# Mutating a nanobody against an Anaerostipes protein

The target is the putative Se/S carrier protein-like domain-containing protein from unclassified Anaerostipes.

Target sequence: MREKTKKLVVTFETTTGAIKMETLCKEHNISGRLIPVPKQITAGCGMAWCTEPEKEKNLKEFMLKQKIIWEGIYTVLI

Starting nanobody, numbered sequentially along the chain: QVQLVESGGGLVQVGGSLRLSCVVSGSISDDDFIGWYRQAPGKRREMVADIIGSGTAAYAGSVKGRFTISRDNAKKTSYLQMNNVKPEDTGVYYCRLLSDEAYWGQGTQVTVSS

All structures and binding changes here are computed predictions, not laboratory measurements.

## Round 1

Status of binder threonine 56 to leucine with alanine 102 to serine: predicted affinity improves over the starting design. Thr56, in CDR2, rests against target Leu64, whereas Leu56 only grazes it. Position 102, in CDR3, makes no lasting contact either way, and binder Arg44 loses its packing against target Ile41. These contacts do not explain the gain. Both mutations carry forward into the reference, the best design so far.

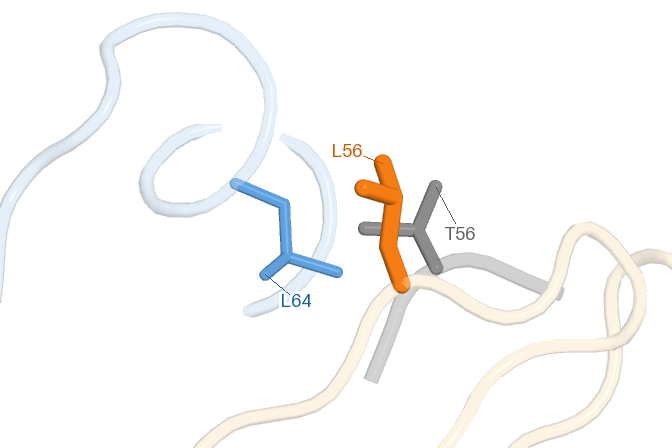
Threonine 56 to leucine beside target Leu64, with the old side chain gray, the new one orange and the target blue. These views use one predicted model apiece and draw its polar contacts as dashes; the text goes by what most predictions agree on, which may be fewer bonds.

## Round 2

After binder phenylalanine 33 to alanine and leucine 98 to isoleucine, predicted binding is far worse than the reference's. Phe33, in CDR1, lies across target helix residues Lys57, Lys60, Glu61 and Leu64, while Leu98, in CDR3, meets target Glu56 and Lys57. The variant cannot be placed reliably. Alanine probably leaves much of that surface uncovered, and neither mutation is kept.

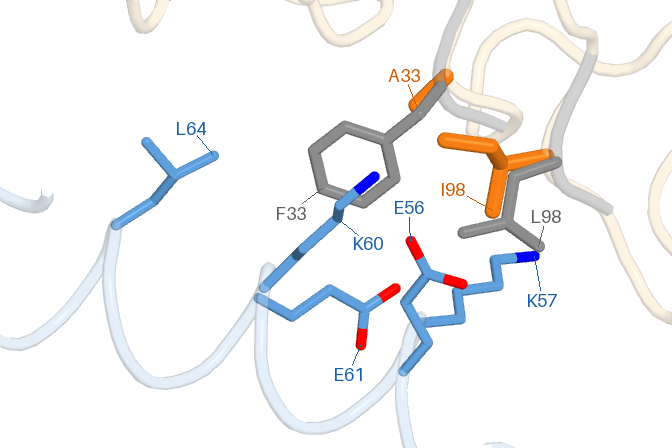
Phenylalanine 33 to alanine and leucine 98 to isoleucine, overlaid on the earlier pose by target Glu56, Lys57, Lys60 and Leu64.

## Round 3

The mutations are binder phenylalanine 33 to lysine and leucine 98 to histidine. Predicted verdict: strongly destabilizing for binding. No dependable pose emerges. Lys33 would bring positive charge toward target Lys57 and Lys60, a plausible repulsion, though histidine may also contribute. The reference stands.

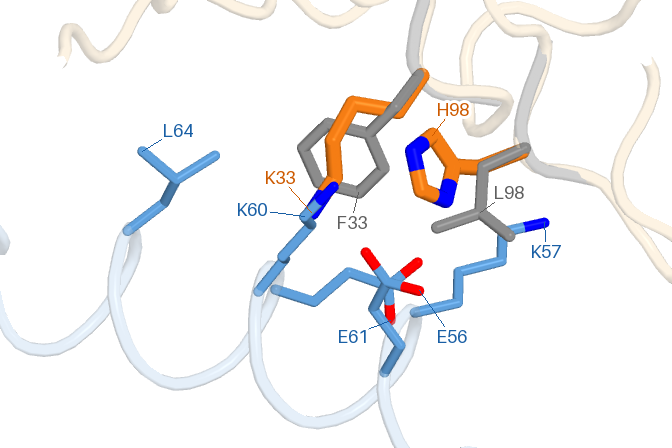
Phenylalanine 33 to lysine and leucine 98 to histidine, overlaid on the earlier pose by target Glu56, Lys57, Lys60 and Leu64.

## Round 4

Binder aspartate 31 to tyrosine with leucine 98 to histidine makes predicted binding much weaker. Asp31, in CDR1, only skims target Lys57 and Glu61, while Leu98 packs against the same helix. Rings may fit poorly here, but the new contacts are uncertain. Both mutations are dropped.

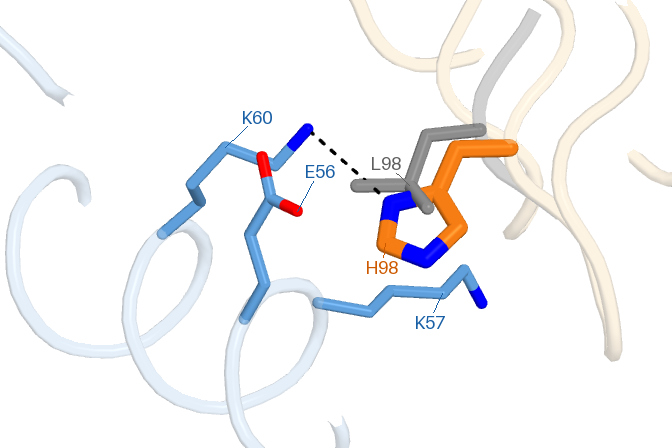
Leucine 98 to histidine near target Glu56, Lys57 and Lys60.

## Round 5

With binder leucine 98 to isoleucine alone, predicted binding trails that of the reference, which stays. The variant has no trustworthy pose. Size and hydrophobicity are conserved, so branching nearer the backbone may spoil the fit against target Glu56 and Lys57. The larger loss in round 2 suggests that Ala33 carries its own cost.

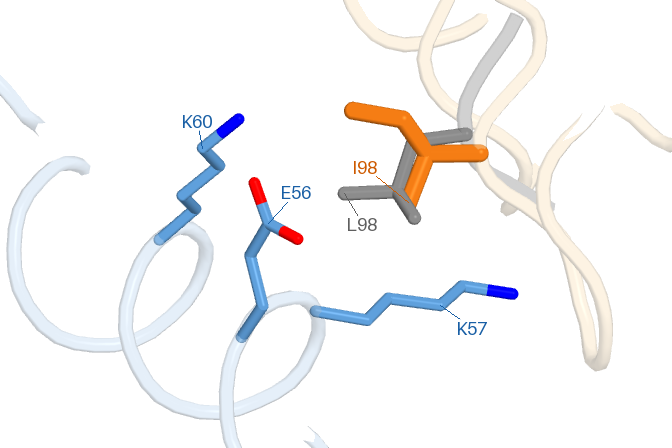
Leucine 98 to isoleucine near target Glu56, Lys57 and Lys60.

## Round 6

Once phenylalanine 33 to proline is introduced, the nanobody is predicted to be a much weaker binder, with no settled pose. Proline removes the ring that covers the target helix and may also distort CDR1. Phe33 stays.

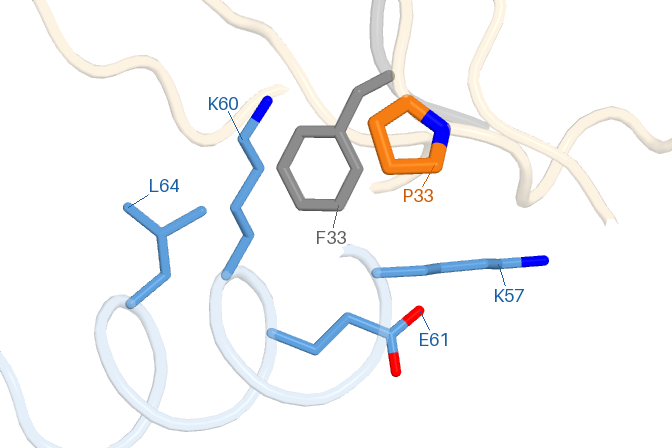
Phenylalanine 33 to proline facing target Lys57, Lys60, Glu61 and Leu64.

## Round 7

Status of binder isoleucine 52 to valine with leucine 56 to tyrosine: predicted affinity is about that of the reference. CDR2 position 52 brushes target Leu64 either way. Tyr56 packs more fully than leucine, against target Leu64 and Trp70, and the backbone of binder Gly61 gains a hydrogen bond to target Glu71. However, binder Phe33 leaves target Glu61, and binder Tyr37 loses its hydrogen bond to target Lys60. Gains and losses seem to cancel, and the reference is unchanged.

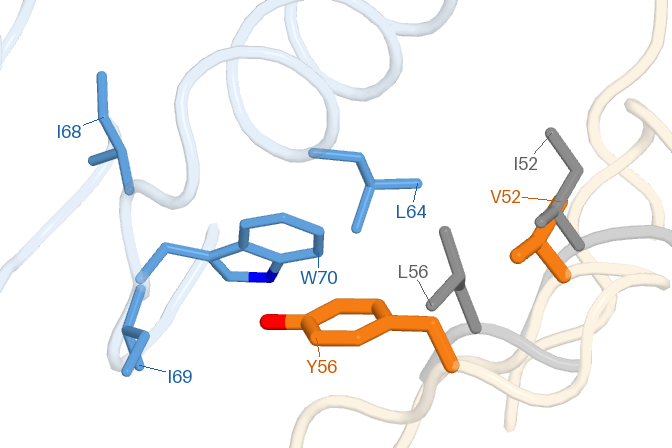
Isoleucine 52 to valine and leucine 56 to tyrosine near target Leu64, Ile68, Ile69 and Trp70.

## Round 8

After binder aspartate 31 to tyrosine and serine 99 to lysine, predicted binding is worse than the reference's. Asp31 and CDR3 Ser99 both lightly touch target Lys57. Making that lysine's surroundings more positive may be unfavorable, although no reliable pose confirms it. Neither mutation is kept.

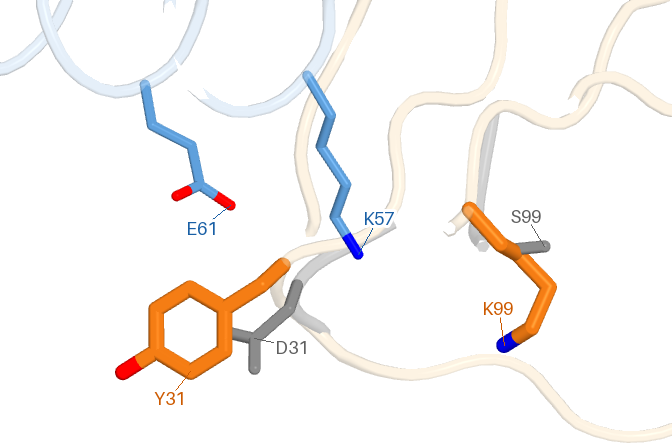
Aspartate 31 to tyrosine and serine 99 to lysine near target Lys57 and Glu61.

## Round 9

The mutations are binder isoleucine 52 to methionine and leucine 98 to proline. Predicted verdict: strongly destabilizing for binding. Ile52 has little contact with target Leu64 to lose, whereas proline could both remove Leu98's packing and bend CDR3. The variant's placement is unresolved and the effects cannot be separated. The reference stands.

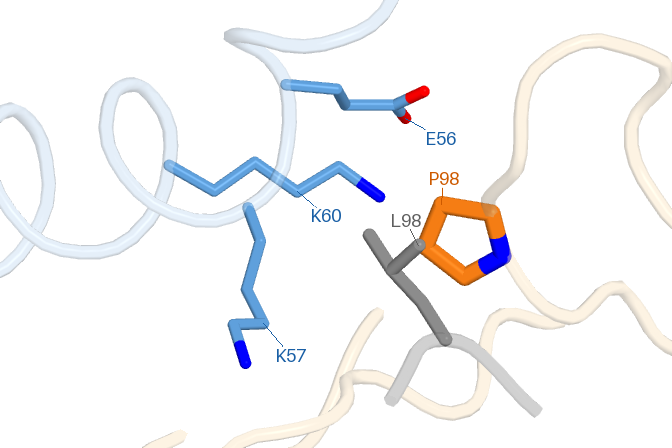
Leucine 98 to proline near target Glu56, Lys57 and Lys60.

## Round 10

Binder serine 29 to leucine with leucine 98 to aspartate makes predicted binding much stronger. In CDR1, Leu29 just reaches target Lys57, where serine has no lasting contact. Asp98 still packs against target Lys57 and adds packing and a salt bridge with Lys60, despite lying near the like-charged Glu56.

Binder Asp31 and Asp100 gain salt bridges to target Lys57 and Lys55, respectively. The backbone of binder Gly61 hydrogen-bonds to target Glu13, while binder Tyr37 loses its bond to target Lys60. Better charge matching with this lysine-rich patch is a likely explanation, though Leu29 may contribute. The double mutant becomes the reference.

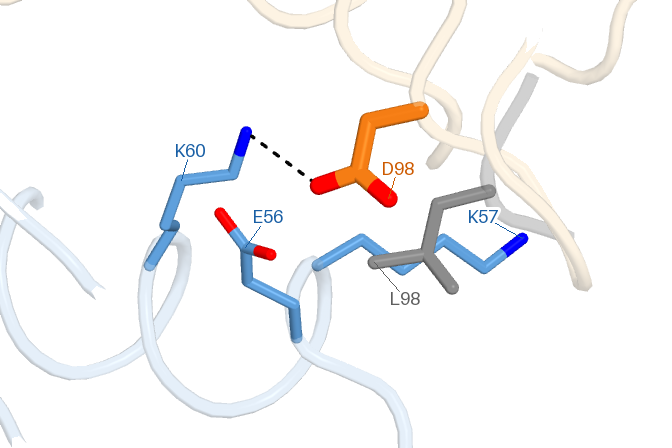
Leucine 98 to aspartate near target Glu56, Lys57 and Lys60.

## Round 11

With binder aspartate 98 to tyrosine, predicted binding trails far behind the reference's, and no clear pose forms. A neutral ring cannot make the salt bridge to target Lys60 and may crowd the site. Asp98 stays.

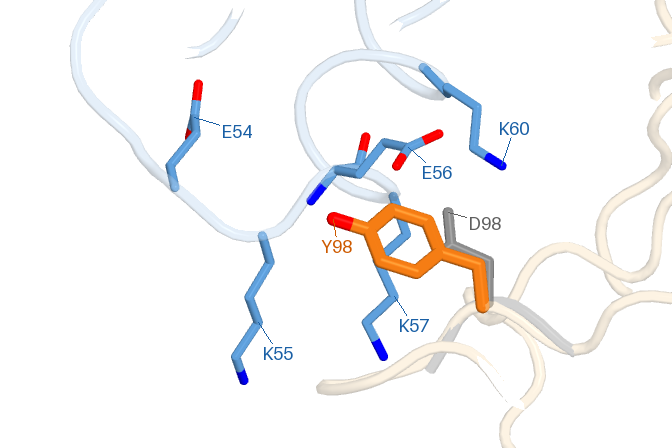
Aspartate 98 to tyrosine, overlaid on the earlier pose by target Lys55, Glu56, Lys57 and Lys60.

## Round 12

Once isoleucine 52 to leucine and aspartate 98 to glycine are introduced, the nanobody is expected to bind far more weakly. In the reference, Ile52 now rests against target Glu61 and Asp98 pairs with target Lys60. Both contacts may suffer, but the variant cannot be positioned with confidence. It is set aside.

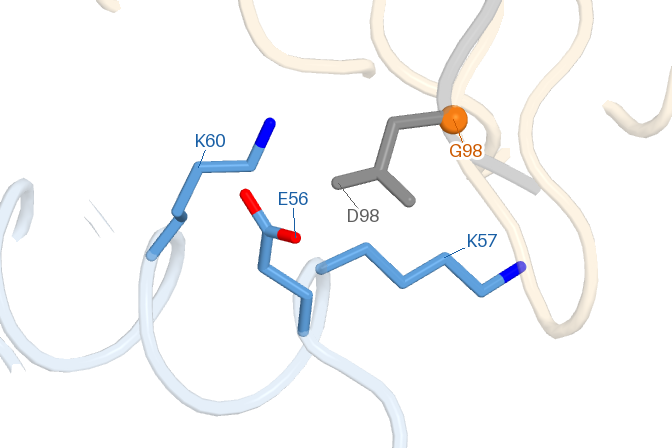
Aspartate 98 to glycine, overlaid on the earlier pose by target Glu56, Lys57 and Lys60.

## Round 13

Status of binder phenylalanine 33 to serine with alanine 57 to proline: predicted affinity falls sharply, and the reference holds. The new contacts are undetermined. Serine is probably too small to replace the ring on the target helix. Ala57 only grazes target Leu64, but proline could strain CDR2.

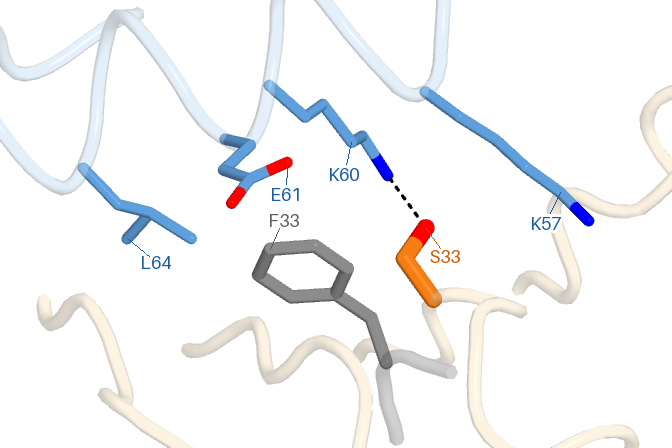
Phenylalanine 33 to serine facing target Lys57, Lys60, Glu61 and Leu64.

## Round 14

After binder aspartate 31 to glutamine and leucine 56 to threonine, predicted binding is far worse than the reference's, with no dependable pose. Glutamine lacks the charge for Asp31's salt bridge to target Lys57, and threonine reverses a round 1 mutation beside target Leu64. Either could matter, and neither is kept.

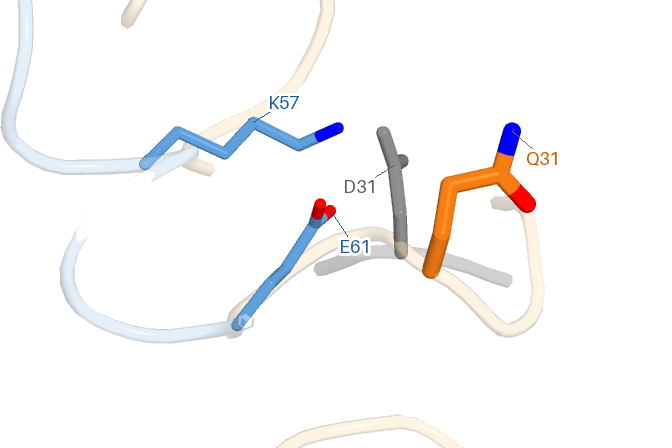
Aspartate 31 to glutamine near target Lys57 and Glu61.

## Round 15

The mutations are binder phenylalanine 33 to aspartate and serine 99 to lysine. Predicted verdict: destabilizing for binding. Asp33 forms a salt bridge with target Lys60 but gives up the ring's contacts with Lys57, Glu61 and Leu64. Lys99, like serine, merely skims target Lys57. Among other shifts, binder Asp31 trades its salt bridge to that lysine for a backbone hydrogen bond. The new ion pair apparently cannot repay these losses, and the reference stands.

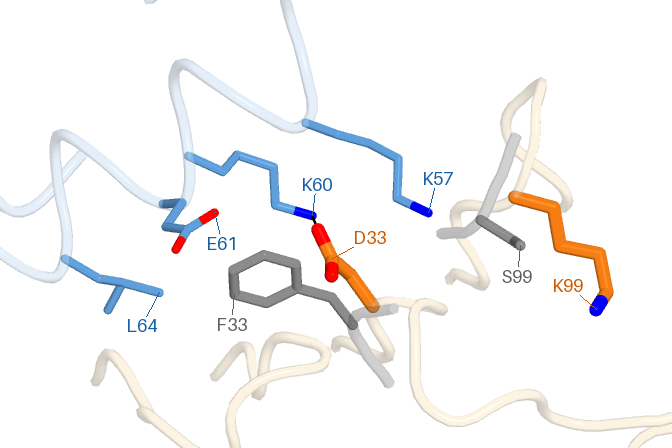
Phenylalanine 33 to aspartate and serine 99 to lysine near target Lys57, Lys60, Glu61 and Leu64.

## Round 16

Binder aspartate 32 to valine with isoleucine 52 to proline makes predicted binding much weaker. In CDR1, Val32 loses aspartate's salt bridge to target Lys57, while position 52 moves from target Glu61 to Leu64. The pose shifts, adding framework hydrogen bonds to target Trp70 and Tyr74 but breaking binder Asp100's salt bridges to target Lys55 and Lys57. The lost charge pairing probably outweighs the additions. Both mutations are dropped.

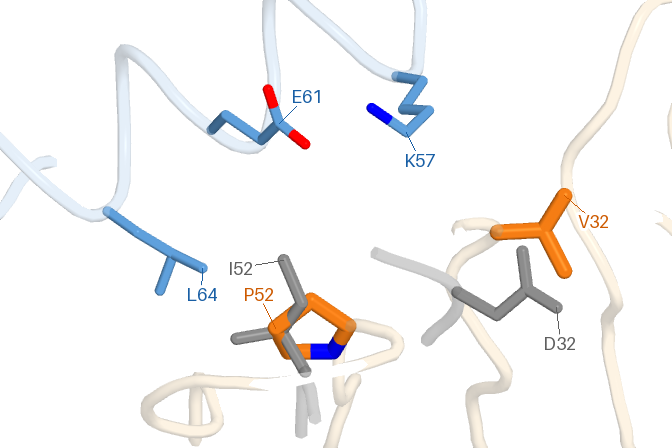
Aspartate 32 to valine and isoleucine 52 to proline near target Lys57, Glu61 and Leu64.

## Round 17

With binder aspartate 98 to glycine alone, predicted binding falls far short of the reference's, and the pose is uncertain. Glycine is thus enough for a large loss without round 12's Leu52. It removes the side chain that pairs with target Lys60 and may loosen CDR3. Asp98 stays.

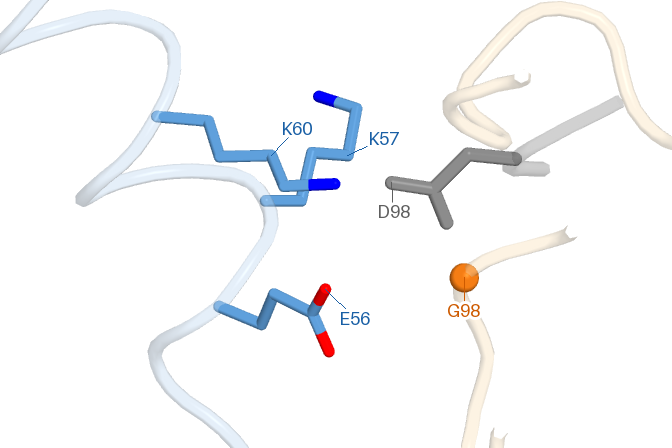
Aspartate 98 to glycine near target Glu56, Lys57 and Lys60.

## Round 18

Once arginine 96 to lysine is introduced in CDR3, the nanobody is predicted to be a tighter binder. Like arginine, Lys96 forms a salt bridge with target Glu56 while lying near the positive Lys60. The differences lie elsewhere: binder Tyr37 gains hydrogen bonds to target Lys60 and Trp70, and binder Asp31 packs against target Lys57. The slimmer cation may let its neighbors settle closer. This variant becomes the reference.

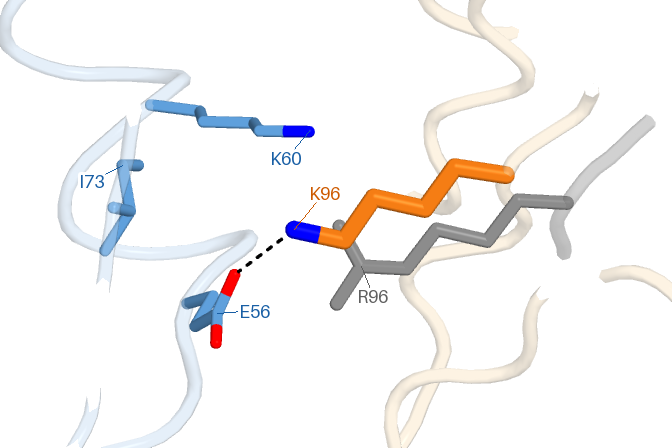
Arginine 96 to lysine near target Glu56, Lys60 and Ile73.

## Round 19

Status of binder phenylalanine 33 to aspartate with leucine 56 to isoleucine: predicted affinity is greatly diminished. Asp33 pairs with target Lys60 but loses Leu64 and sits near the negative Glu61. Ile56 also gives up Leu56's packing against target Leu64. Binder Asp32 loses its salt bridge to target Lys57, and binder Tyr37 its bond to target Lys60. Uncovering Leu64 and disturbing these polar contacts probably both cost binding. The reference stands.

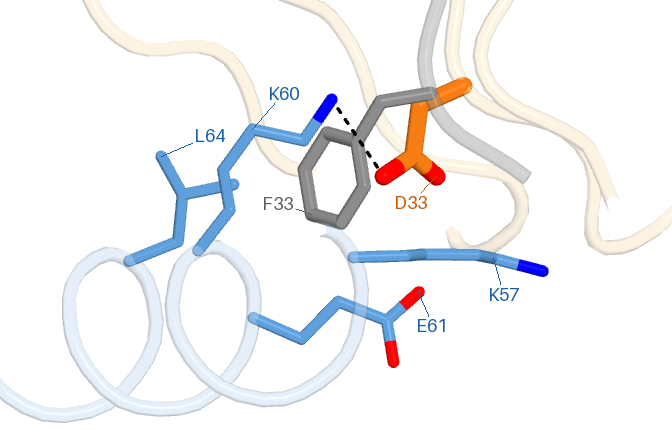
Phenylalanine 33 to aspartate facing target Lys57, Lys60, Glu61 and Leu64.

## The resulting design and what the predictions favor

The best design comes from round 18. It carries serine 29 to leucine, threonine 56 to leucine, arginine 96 to lysine, leucine 98 to aspartate and alanine 102 to serine. It has a confidently modelled interface and is predicted to bind far better than the start.

Final sequence: QVQLVESGGGLVQVGGSLRLSCVVSGSILDDDFIGWYRQAPGKRREMVADIIGSGLAAYAGSVKGRFTISRDNAKKTSYLQMNNVKPEDTGVYYCKLDSDESYWGQGTQVTVSS

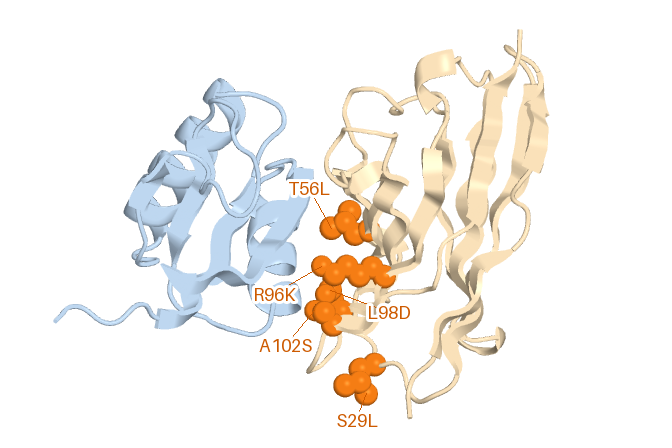
The final complex, with the target pale blue, the binder pale orange and side chains that differ from the start as orange spheres.

The predictions favor acidic side chains around the target's lysines. Binder Asp31, Asp32 and Asp100 pair with target Lys57, and Asp100 also reaches target Lys55. Binder Asp50 and Asp98 pair with target Lys60. Opposite target Glu56, binder position 96 does better with lysine than with arginine.

They also favor broad nonpolar cover of the target helix, centered on binder Phe33, with Ile52 and Leu56 against target Leu64. Binder Met47 and Ala58 rest against target Trp70, while binder Tyr37 hydrogen-bonds to it and Arg44 pairs with target Glu71, though no mutation tests these contacts.

The predictions disfavor replacing binder Phe33, even with an acid that gains a salt bridge, and putting glycine or a bulky ring at position 98. Variants that remove the acids at 31 or 32, add lysine at 99 or put proline in the binding loops also fare worse, although most of that evidence comes from paired mutations.